Changing a nanobody one residue at a time

The target is an NADPH-dependent FMN reductase-like domain-containing protein from Actinomycetes.

Target sequence: MLMLVGSLRAGSWTRELVDTVPGLLPAGVEATAYDGLGDLPHYDQDLDGDAAPASVLAFREALRSADALVVATPEYNGSIPGVLKNAIDWASRPRGAAPIDGLPAAVLSVSPSPRGAQWAREDLVKVLRVAGAQPLEDALGVATVHEAVVDGAITDADVEAALRLLVGRLVAAGRERQAA

Starting nanobody, numbered sequentially along its chain: QVQLQESGGGLVQAGGSLRLSCAASGSTSSIYAMGWYRQAPGKEREFVAGIFSSGTPIYADSVKGRFTISRDNAKNTVYLQMNSLKPEDTAVYYCAVLRNPNKAGLLLRPSGLDYWGQGTQVTVSS

Modelled complex:
Amino acid sequence: MLMLVGSLRAGSWTRELVDTVPGLLPAGVEATAYDGLGDLPHYDQDLDGDAAPASVLAFREALRSADALVVATPEYNGSIPGVLKNAIDWASRPRGAAPIDGLPAAVLSVSPSPRGAQWAREDLVKVLRVAGAQPLEDALGVATVHEAVVDGAITDADVEAALRLLVGRLVAAGRERQAA
Amino acid sequence: QVQLQESGGGLVQAGGSLRLSCAASGSTSSIYAMGWYRQAPGKEREFVAGIFSSGTPIYADSVKGRFTISRDNAKNTVYLQMNSLKPEDTAVYYCAVLRNPNKAGLLLRPSGLDYWGQGTQVTVSS
């Protein structure tokens, strides 16, 4: 599985939550966060062709090799961060052969507030679907994330149970896609 | 577990050409991508070109149009054809491999790569 983290900061709450995902996976299933989102230029249709930048081509190759996505976001100004939107814009091209086409995606949102970044979560599901991915219906919002994830561990039993279920569905969806 | 052997370096005049080879042996079935890097004296190692198992090549801007990377999957060998060589291309050229497709971005940032060859010297005289 490939994980897209909508924050470049290493100590962000989004990263903290995503770092718990590998421990929830079945044996033999790997999940890795993509390390190059910050290297992507701003989407520019003039750059989007045979001479696309090396960072874009590398990102698209990672997506082509992925069986499923975990996409995690904070909420900035009622929506997803620009870095995450930019990555999805590149991932949705080229039309008809986009590497994001048909990829199952689990959507996670995080916030220190009680709302759990609901608007960003809703926008991310829409953005992924329009881009050609297959976001799972049970997107997960993690409210008060500073209490739910402590020292790299999920301490909220309801959050842990919901995340295990979502990740389990994602693994199943990725296996069905690979078998088809 | 993967061993890499570069060859094909040497001395060439500006405007000349060289072809580098990198042969991989050992646990080669897990190689996702291979790349060429170079290090000039007193400088940090930098990305030159890479090629994914799909055959998709990527290049640093400084070598686009002059260098061509290719691979022979049957021999687990990658080639770097270097044309129109300049004195600033003088460096030790290293081959490296990437095994995890989720880390494809590390091909551009060599500090995270684990498997390196010993290097081959390329010297371009003016």

All structures and binding effects here are computed rather than measured.

1. Problem: Does changing K to R at position 103 make the binder grip the target more tightly? Solution: Yes, predicted binding is tighter. This CDR3 residue still rests against the target's T32, and arginine's broad, charged tip adds a salt bridge to D35, which probably helps. The binder's Y32 also gains a hydrogen bond to target E61. R103 is carried forward.

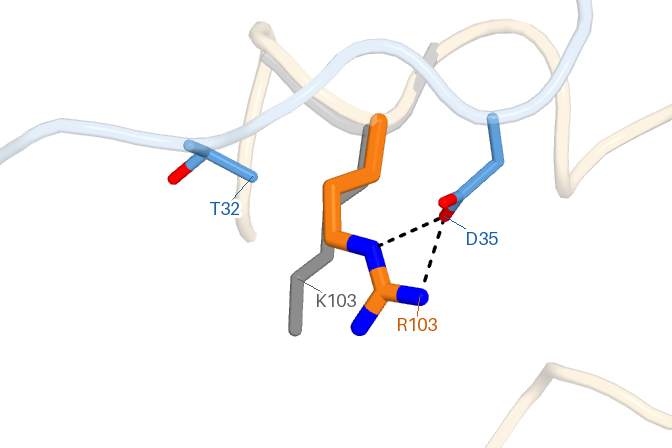
K to R at position 103 beside target T32 and D35, with the old side chain gray, the new one orange and target residues blue. These views use one predicted model apiece and draw its polar contacts as dashes; the text goes by what most predictions agree on, which may be fewer bonds.

2. Problem: Is R to Y at position 109 predicted to give a better binder? Solution: No, it is predicted to be far worse. R109, in CDR3, forms a salt bridge with the target's D39, which uncharged tyrosine cannot reproduce. The variant finds no convincing binding position.

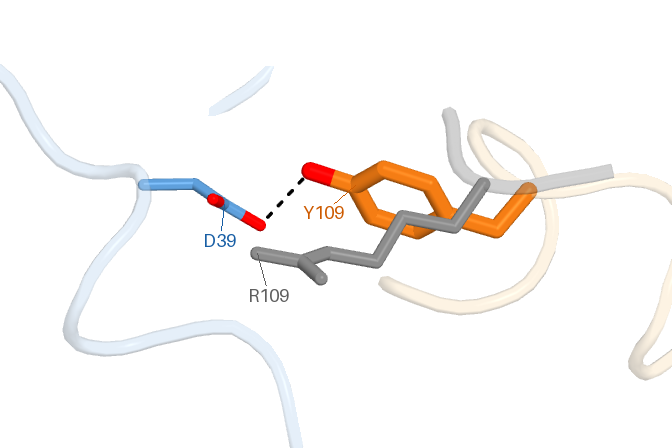
R to Y at position 109, with target D39.

3. Problem: Would R to N at position 103 bind better or worse than the running best? Solution: Far worse, by prediction. The complex can no longer be modelled reliably. Short, neutral asparagine is probably a poor substitute for arginine against the target's T32 and D35.

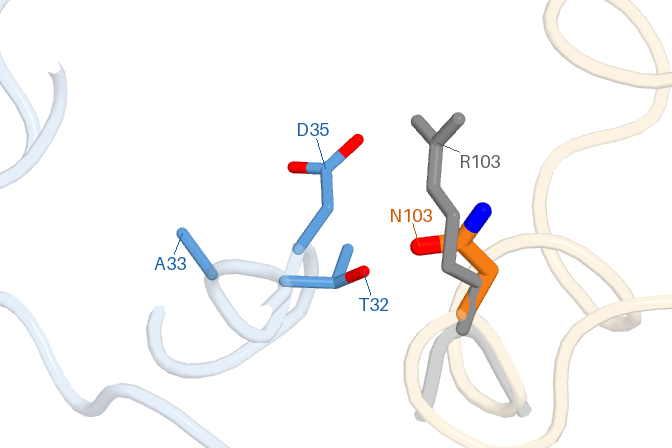
R to N at position 103, with target T32, A33 and D35.

4. Problem: Suppose F to N at position 52 is swapped in. Is that an upgrade? Solution: No, a large predicted downgrade. The F52 ring in CDR2 lies against A58 and E61 on a target helix. With small, polar asparagine, no dependable arrangement emerges, suggesting that this spot needs a broad nonpolar surface.

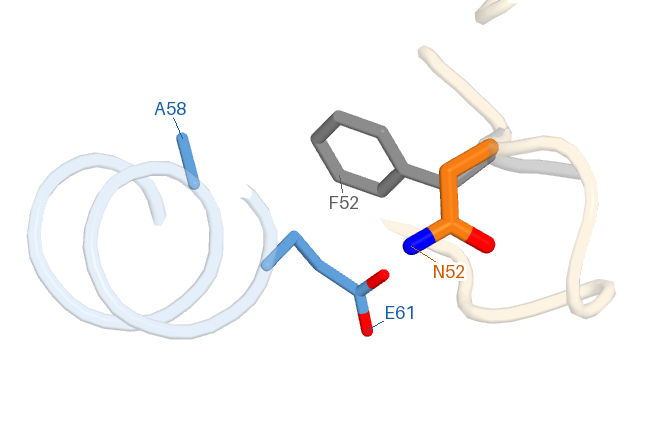
F to N at position 52, laid onto the earlier design's pose, with target A58 and E61.

5. Problem: Is N to Y at position 102 neutral for binding? Solution: No, it is predicted to be beneficial. This CDR3 position keeps its hydrogen bond to the target's M1 backbone and its packing against L2 and T32. Tyrosine also presses against M1, S65 and A66, apparently filling space that asparagine leaves open. Y102 joins the running best.

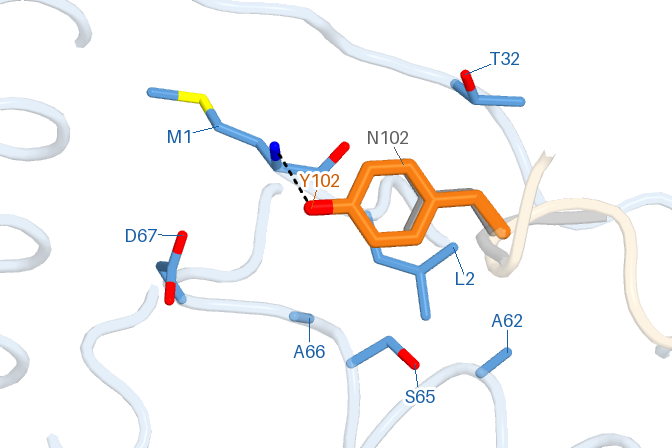
N to Y at position 102, with target M1, L2, T32, S65 and A66.

6. Problem: Is the effect of N to H at position 100 on affinity positive, negative or null? Solution: Negative, as computed. N100 in CDR3 only grazes the target's T32, whereas histidine packs against and hydrogen-bonds to both E30 and T32. The binder's Y32 loses its bond to target E61, but the contacts don't clearly explain the decline.

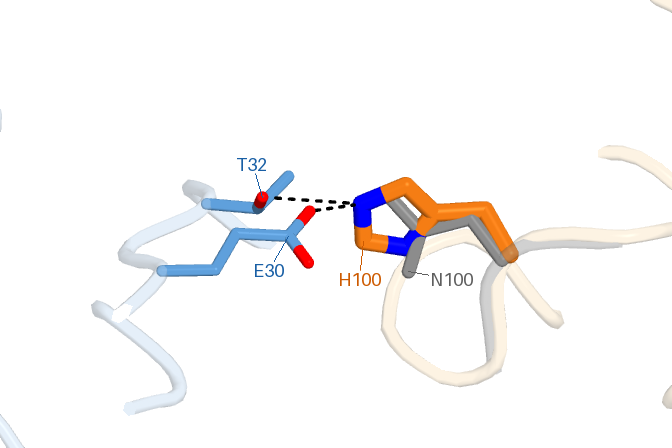
N to H at position 100, with target E30 and T32.

7. Problem: With R to N at position 109, does the binder hold on more tightly? Solution: No, modelled binding is weaker. The salt bridge to the target's D39 dwindles to a glancing contact. Both asparagine and tyrosine remove the positive charge, so that charge likely matters.

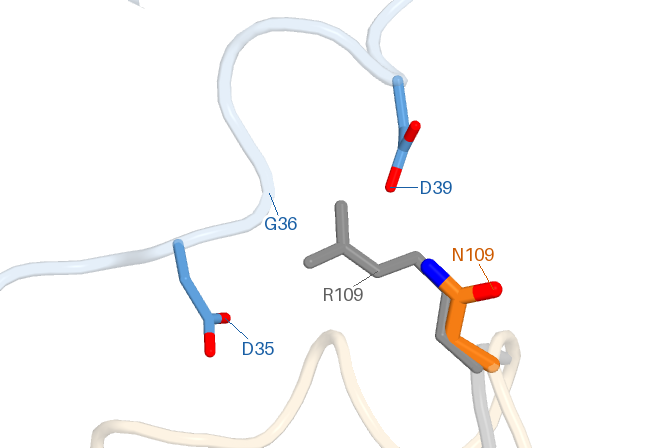
R to N at position 109, with target D35, G36 and D39.

8. Problem: Is the variant with Y to E at position 59 the better binder? Solution: No, it is predicted to be worse. Y59 in CDR2 just brushes the target's A54, and glutamate makes no lasting contact. So small a loss explains little, though added negative charge may be unwelcome near this acidic target.

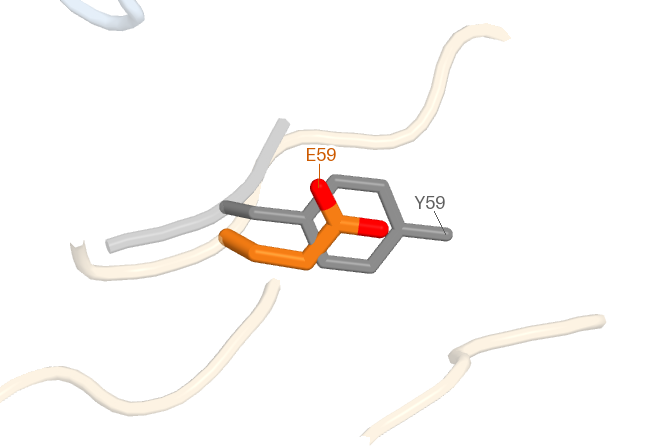
Y to E at position 59, with no target residue close enough to draw.

9. Problem: Would A to P at position 104 improve or worsen binding? Solution: It is expected to worsen it greatly. A104 sits against the target's A58, and with proline no trustworthy complex is found. Its rigid ring may distort CDR3 or crowd a space suited to a methyl group.

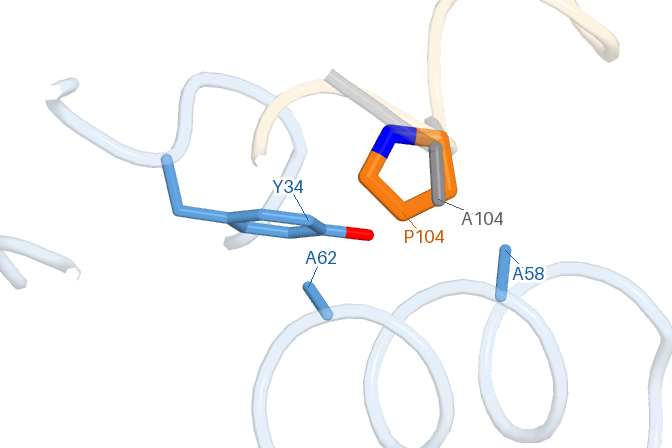
A to P at position 104, with target Y34, A58 and A62.

10. Problem: Suppose N to R goes in at position 100. Does binding benefit? Solution: No, it is a steep predicted downgrade. Asparagine's faint touch on the target's T32 disappears, and arginine finds no steady partner. The binder also loses Y32's hydrogen bond to E61 and R103's salt bridge to D35. As with histidine, a larger side chain may unsettle its neighbours.

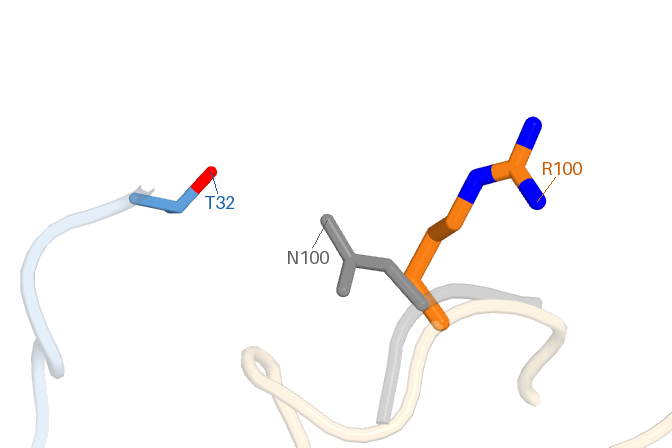
N to R at position 100, with target T32.

11. Problem: Is R to G at position 103 a neutral change? Solution: No, it is predicted to be detrimental. Glycine gives up the packing on the target's T32 and the salt bridge to D35. The binder's R109 picks up a bridge to D35, which may soften the loss.

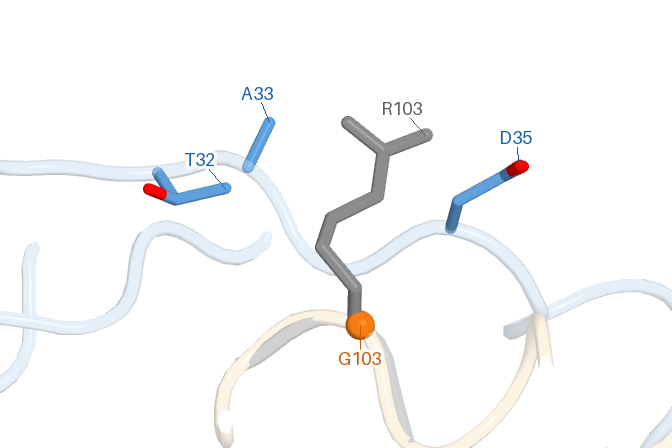
R to G at position 103, with target T32, A33 and D35.

12. Problem: What does T to K at position 56 do to affinity? Solution: The computed effect is negative. In CDR2, threonine's hydrogen bond to the target's E61 becomes a salt bridge, but lysine also approaches the positive target residue R64. The binder's S54 loses its bond to E61, while N100 gains one to E30. Repulsion and the lost bond plausibly outweigh the gains.

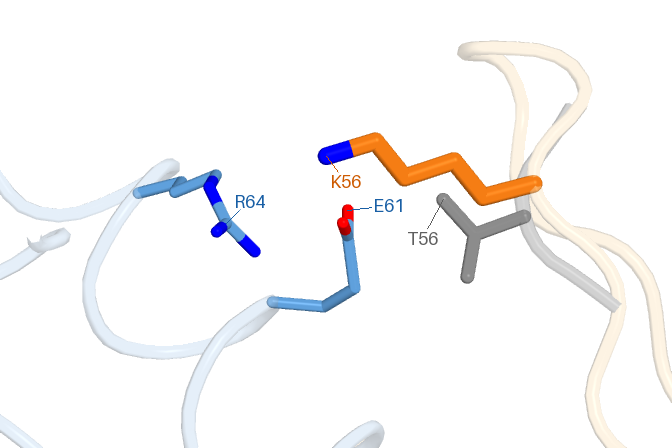
T to K at position 56, with target E61 and R64.

13. Problem: Does Y to F at position 32 tighten the binder's hold? Solution: Yes, predicted binding is tighter. Tyrosine in CDR1 hydrogen-bonds to the target's S65 and to E61, including its backbone. Phenylalanine lacks the hydroxyl and simply packs against E61. Perhaps those bonds do not repay the cost of stripping water from the hydroxyl. F32 is carried forward.

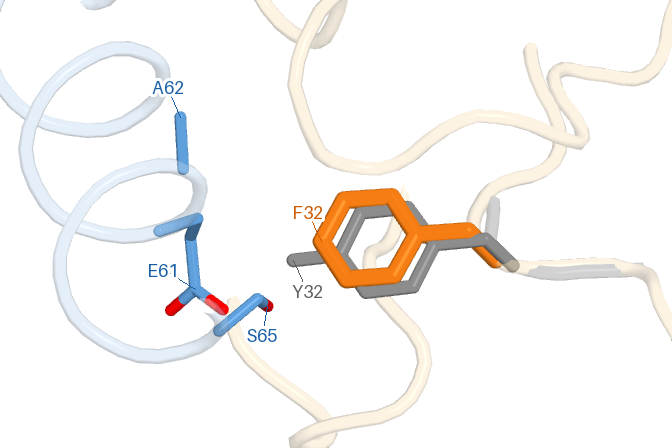
Y to F at position 32, with target E61, A62 and S65.

14. Problem: Does F to I at position 52 make a better binder? Solution: No, the prediction is far worse. Isoleucine keeps contact with the target's E61 but loses A58. The binder's hydrogen bonds from S54 to E61 and from N100 to T32 also vanish. Taken with asparagine, this suggests that the ring's size and shape matter beyond its greasiness.

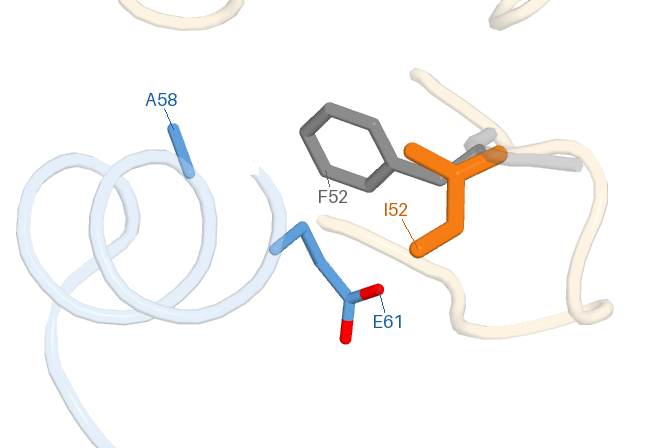
F to I at position 52, with target A58 and E61.

15. Problem: Would S to D at position 53 bind better or worse? Solution: Neither; predicted binding is about the same. Serine in CDR2 has no consistent target contact. Aspartate forms a salt bridge with the target's R64 but sits near negative E61, and the effects may cancel. The running best keeps S53.

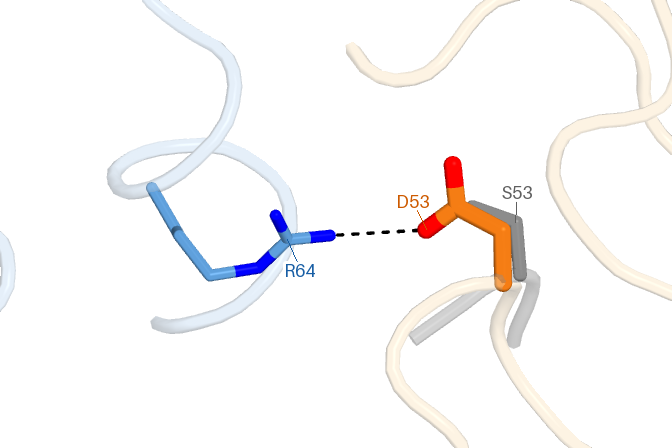
S to D at position 53, with target R64.

The best design overall carries F32, Y102 and R103. It is predicted to bind far better than the start, with moderate confidence in the modelled interface.

Final sequence: QVQLQESGGGLVQAGGSLRLSCAASGSTSSIFAMGWYRQAPGKEREFVAGIFSSGTPIYADSVKGRFTISRDNAKNTVYLQMNSLKPEDTAVYYCAVLRNPYRAGLLLRPSGLDYWGQGTQVTVSS

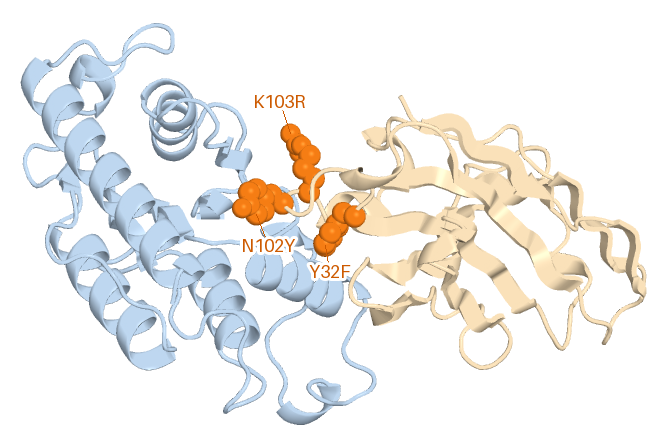
The final complex, with the target pale blue, the binder pale orange and side chains that differ from the start as orange spheres.

For this target, the predictions favor aromatic side chains at three binder positions: F32 against E61, F52 against A58 and E61, and Y102 across M1, L2, T32, S65 and A66. They favor arginine at 109, paired with the target's D39, and at 103, against T32, although R103's bridge to D35 is absent from the final model. The binder's small polar S54 and T56 hydrogen-bond to E61, while its untested I58 and L108 pack around the target's A54.

The predictions argue against larger residues at binder position 100, proline at 104, lysine at 56, glutamate at 59, and losing the ring at 52 or either arginine. A new hydrogen bond or salt bridge does not guarantee better predicted binding, especially beside a like charge or at the expense of a neighbour's contact.